Antibody Fv mutants against alkyl hydroperoxide reductase AhpD

Target, AhpD from Bacteroidota: MEKYLIPGRDDVSASDQVLFDTLEKRIGFVPNLYAYYAKNATALTDLLALENRKSSLNAKEKEVVNLVVSQYNGCKYCVSAHTQLALKRGFSDEQILEIRKGSATFDPKLHALAEFSLELSSKNGKVSEATKEQFFEAGYSEANMIDVVVLAGGRTMANYIHNLVGFEIDWPLAPGLE

Starting Fv: VH: QVQLQESGPGLVKPSETLSLTCTVSGFTDDILFVHWVRQAPGKGLEWLGVINTEEFDWYNTPFTSRLTISVDTSKNQFSLKLSSVTAADTAVYYCARMHDRYFDHWGQGTLVTVSS VL: EIVLTQSPDFQSVTPKEKVTITCRASQSIQRFLHWYQQKPDQSPKLLIKHASTLVSGIPSRFSGSGSGTDFTLTINSLEAEDAATYYCQQYFNHPATFGQGTKLEIK

The site combined a target loop and helix spanning Leu5 to Asp11, a helix end and loop from Glu24 to Val30, helical Gln84 and Lys88, and an acidic loop around Glu168 and Asp170. Numbering ran sequentially along each chain, without an antibody scheme. All structures were computed, and every statement about binding rested on prediction, with nothing measured.

1. Heavy-chain H35T + light-chain S28R was predicted to impair binding severely. Heavy-chain His35 had only grazed target Gly28, and light-chain Ser28 had no stable partner. The mutant could not be placed reliably on the target, and such sparse contacts did not explain the loss. The starting design was kept.

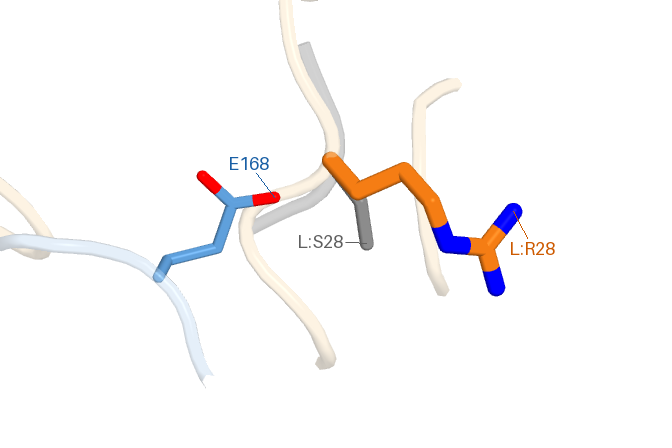
Light-chain S28R laid onto the earlier pose near target Glu168, with the old side chain gray, the new one orange and target residues blue. Here and below, any dashes link polar atoms that lie close in one sampled model; only those that persist from model to model count as bonds in the text.

2. For light-chain F32V, the predicted effect was strongly negative. Phe32 in CDR-L1 had rested against target Gly8, and with valine no dependable binding pose emerged. Glycine leaves the backbone exposed to a flat ring, which a short, branched side chain probably could not replace. Phe32 stayed.

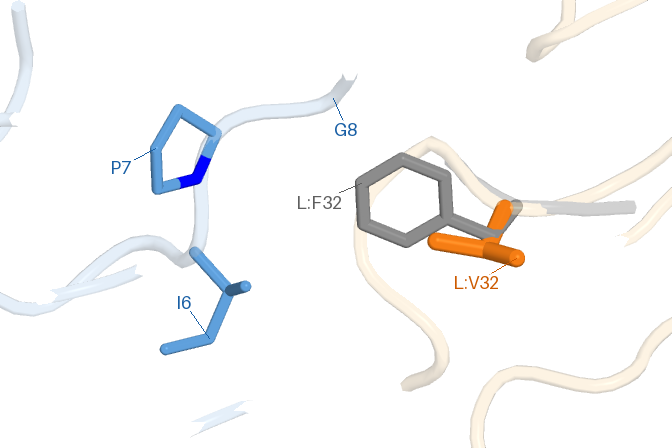
Light-chain F32V with target Ile6, Pro7 and Gly8.

3. Light-chain H94I was predicted to improve binding. His94 in CDR-L3 had merely brushed target Asp170 and Trp171, whereas isoleucine packed against target Phe29. Exchanging a loosely engaged polar ring for a hydrophobic contact plausibly supplied the gain. This mutant became the best design so far.

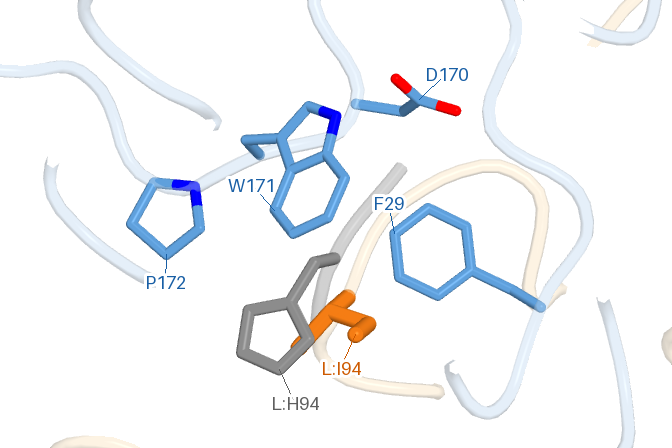
Light-chain H94I with target Phe29, Asp170, Trp171 and Pro172.

4. Heavy-chain D100R was predicted to weaken binding greatly and was dropped. Asp100 in CDR-H3 had lain against target Arg9 and hydrogen-bonded through its backbone to target Glu24, although it also sat near the like charge of target Asp10. The mutant's placement was uncertain, but repulsion from Arg9 or added bulk may have outweighed any attraction to the nearby acids.

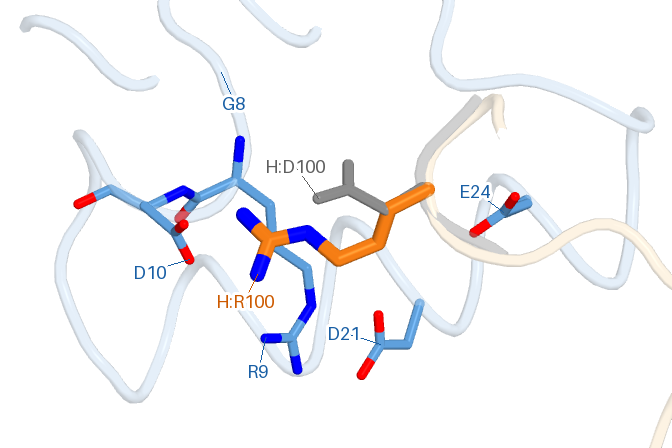
Heavy-chain D100R laid onto the earlier pose, with target Arg9, Asp10, Asp21 and Glu24.

5. Heavy-chain R101T + light-chain N93L had a large negative predicted effect. Heavy-chain Arg101 had hydrogen-bonded to the backbone of target Val30, while light-chain Asn93 had leaned on target Asp170. Losing the arginine was a plausible cause, but the mutant gave no trustworthy pose and the two effects could not be separated. Neither mutation was kept.

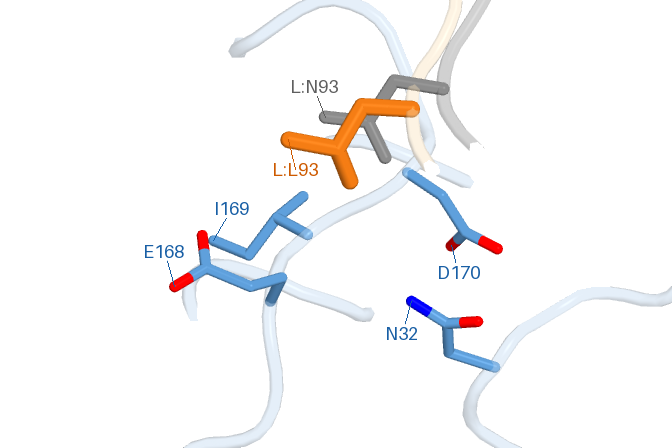
Light-chain N93L with target Asn32, Glu168, Ile169 and Asp170.

6. Light-chain Q27R + N93I was predicted to strengthen binding, and both mutations were carried forward. The hydrogen bond from Gln27 to target Glu168 became a salt bridge with arginine, a natural match for this acidic loop. Light-chain Ile93 preserved the packing against target Asp170, although neighboring Ile94 lost its contact with target Phe29 in this model. The charge pair may have helped, but neither mutation was tested alone.

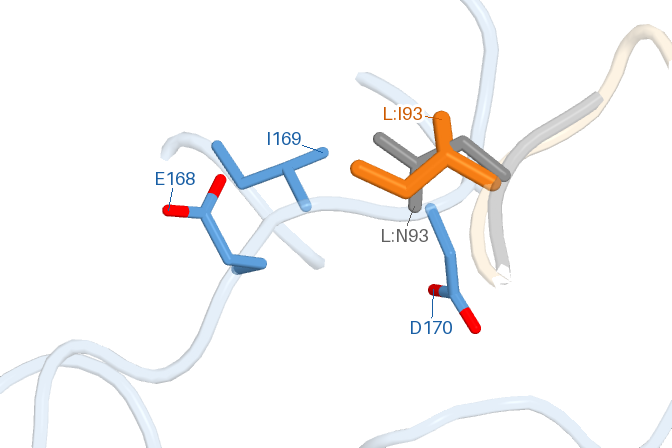
Light-chain N93I with target Glu168, Ile169 and Asp170.

7. Heavy-chain M98I left predicted binding essentially unchanged. Methionine and isoleucine at this CDR-H3 position both only skimmed target Glu24, so there was apparently little to gain or lose. The best design so far retained Met98.

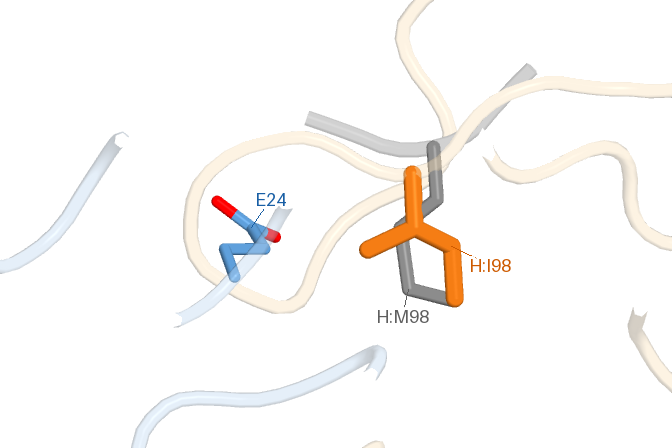
Heavy-chain M98I with target Glu24.

8. The predicted effect of heavy-chain F33V was positive. Phe33 in CDR-H1 had spread across target Glu24 to Gly28, whereas valine touched only Lys25 in that stretch. Meanwhile, heavy-chain Asn52 gained a hydrogen bond to the backbone of target Arg26. The smaller side chain may have let the helix end settle better against CDR-H2. Val33 joined the best design so far.

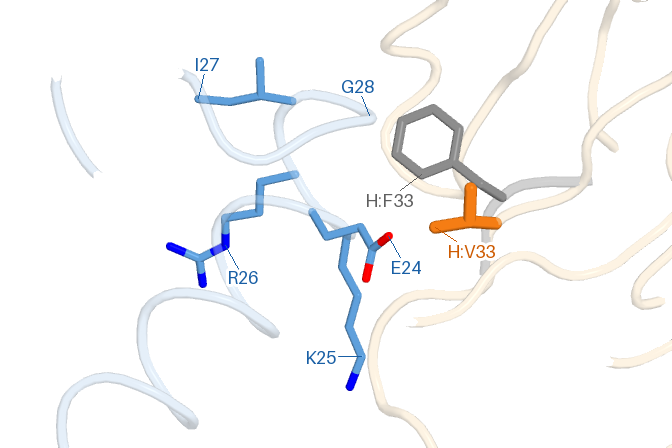
Heavy-chain F33V with target Glu24, Lys25, Arg26, Ile27 and Gly28.

9. Light-chain Y91A was predicted to be roughly neutral. Tyr91 in CDR-L3 had hydrogen-bonded to the backbone of target Gly28 and packed against target Phe29, while alanine made no lasting contact. The contacts did not explain why this loss cost so little. Tyrosine was retained.

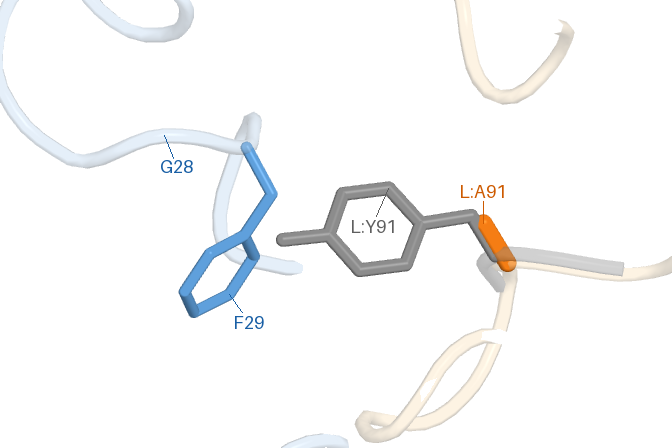
Light-chain Y91A with target Gly28 and Phe29.

10. With light-chain S28K, predicted binding stayed about the same. Ser28 had a glancing contact with target Glu168, and lysine found no regular partner. Elsewhere, heavy-chain Asp100 came close to the like charge of target Asp10. An added positive charge seemed to offer little without an acid to pair with, and the mutation was not adopted.

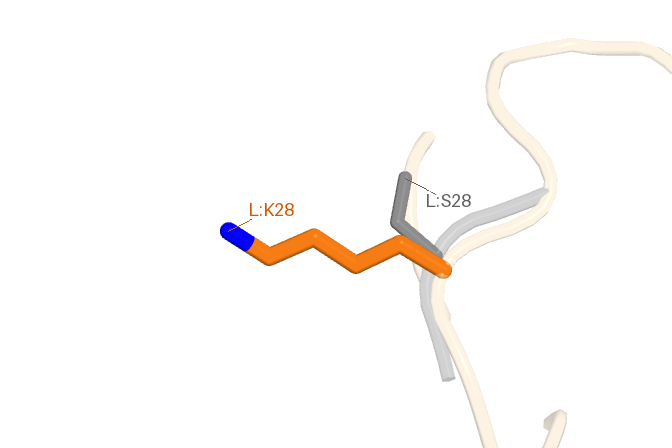
Light-chain S28K, with no target residue close enough to be drawn.

11. Heavy-chain D29T + light-chain F92M was predicted to impair binding and was set aside. Heavy-chain Thr29 still lay against target Lys25 but lacked the aspartate's salt bridge. Light-chain Met92 kept the phenylalanine's contact with target Glu168 and lost the one with target Ile6. The missing charge pair, the reduced hydrophobic packing or both could have been responsible.

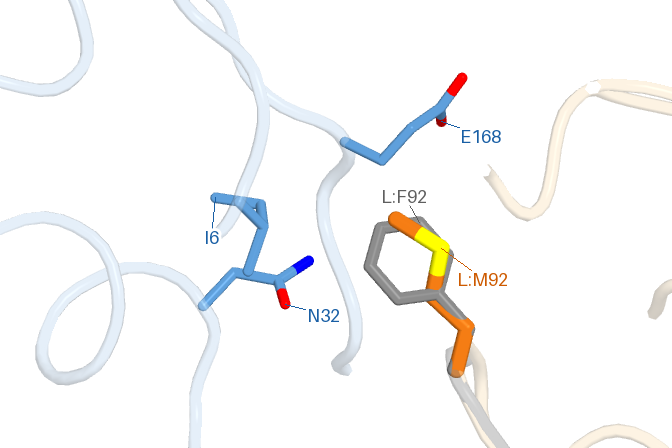
Light-chain F92M with target Ile6, Asn32 and Glu168.

12. Heavy-chain H99R + light-chain Q30D was predicted to weaken binding sharply. Heavy-chain His99 had packed against target Arg9, whereas arginine, perhaps repelled, only brushed target Glu24. Light-chain Asp30 kept the glutamine's hydrogen bond to the backbone of target Ile6 but lost the packing against target Leu5 and Ile6, a nonpolar patch ill suited to a short acid. New contacts elsewhere, including a salt bridge from heavy-chain Asp30 to target Lys25, did not compensate. Both mutations were discarded.

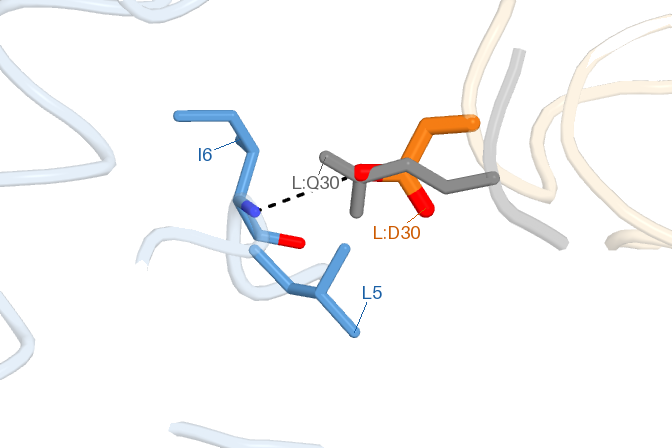
Light-chain Q30D with target Leu5 and Ile6.

13. For light-chain Q30I + F32Q, the predicted effect was strongly negative. Ile30 touched target Glu168 instead of holding target Leu5 and Ile6, and Gln32 lost the ring's contact with target Gly8. Light-chain Phe92 also parted from target Ile6, suggesting that the grip on this whole loop had loosened. Heavy-chain Arg101 gained contacts with target Phe29, Val30 and Asp170, while heavy-chain Trp58 lost target Phe29. The best design so far stood.

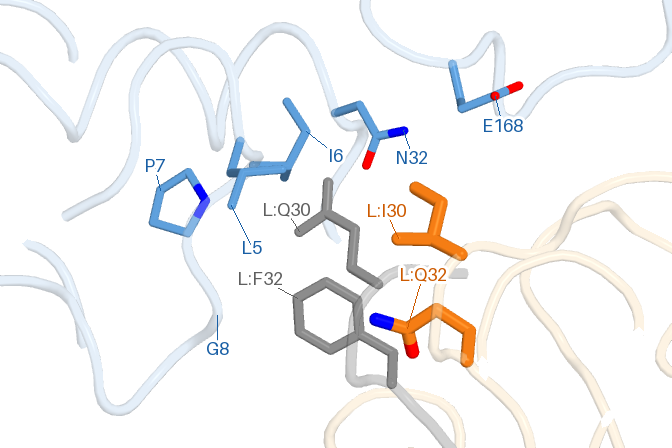
Light-chain Q30I + F32Q with target Leu5 to Gly8, Asn32 and Glu168.

14. Heavy-chain D100K was predicted to impair binding greatly and was rejected. Lysine preserved the backbone hydrogen bond to target Glu24 and the packing against target Arg9, but placed a positive charge beside that arginine. Heavy-chain His99 also lost its contact there. Together with heavy-chain D100R, this pointed to charge repulsion as the likely cause.

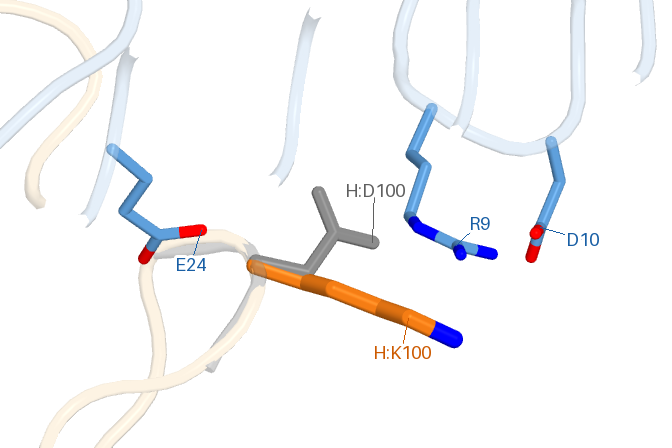
Heavy-chain D100K with target Arg9, Asp10 and Glu24.

The best design overall carried heavy-chain F33V and light-chain Q27R + N93I + H94I. It was predicted to bind far better than the start, and its confidently modelled interface again showed light-chain Ile94 against target Phe29.

Final Fv: VH: QVQLQESGPGLVKPSETLSLTCTVSGFTDDILVVHWVRQAPGKGLEWLGVINTEEFDWYNTPFTSRLTISVDTSKNQFSLKLSSVTAADTAVYYCARMHDRYFDHWGQGTLVTVSS VL: EIVLTQSPDFQSVTPKEKVTITCRASRSIQRFLHWYQQKPDQSPKLLIKHASTLVSGIPSRFSGSGSGTDFTLTINSLEAEDAATYYCQQYFIIPATFGQGTKLEIK

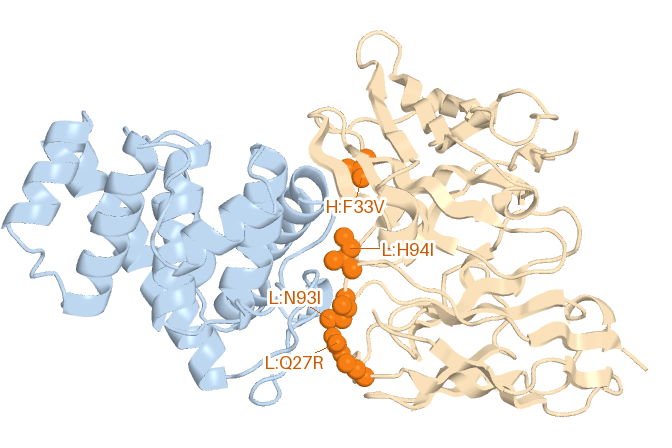
The final complex, with the target pale blue, the binder pale orange and side chains that differ from the start as orange spheres.

On the heavy chain, the predictions favored compact Val33 over phenylalanine against target Lys25, with Asp29 pairing with that lysine and Asn52 bonding to the adjoining target backbone. Heavy-chain His99 and Asp100 suited target Arg9. Heavy-chain Phe56, Asp57 and Trp58 supplied aromatic packing and a salt bridge around target Lys88, although they were never varied.

On the light chain, the predictions favored aromatic Phe32 over target Gly8 and hydrophobic Ile94 against target Phe29. Evidence from paired mutations also supported light-chain Gln30 and Phe92 against target Ile6, and positive Arg27 with nonpolar Ile93 along the target's acidic loop. The changes to avoid, by these predictions, were positive charge beside target Arg9 and loss of packing along target Leu5 to Gly8.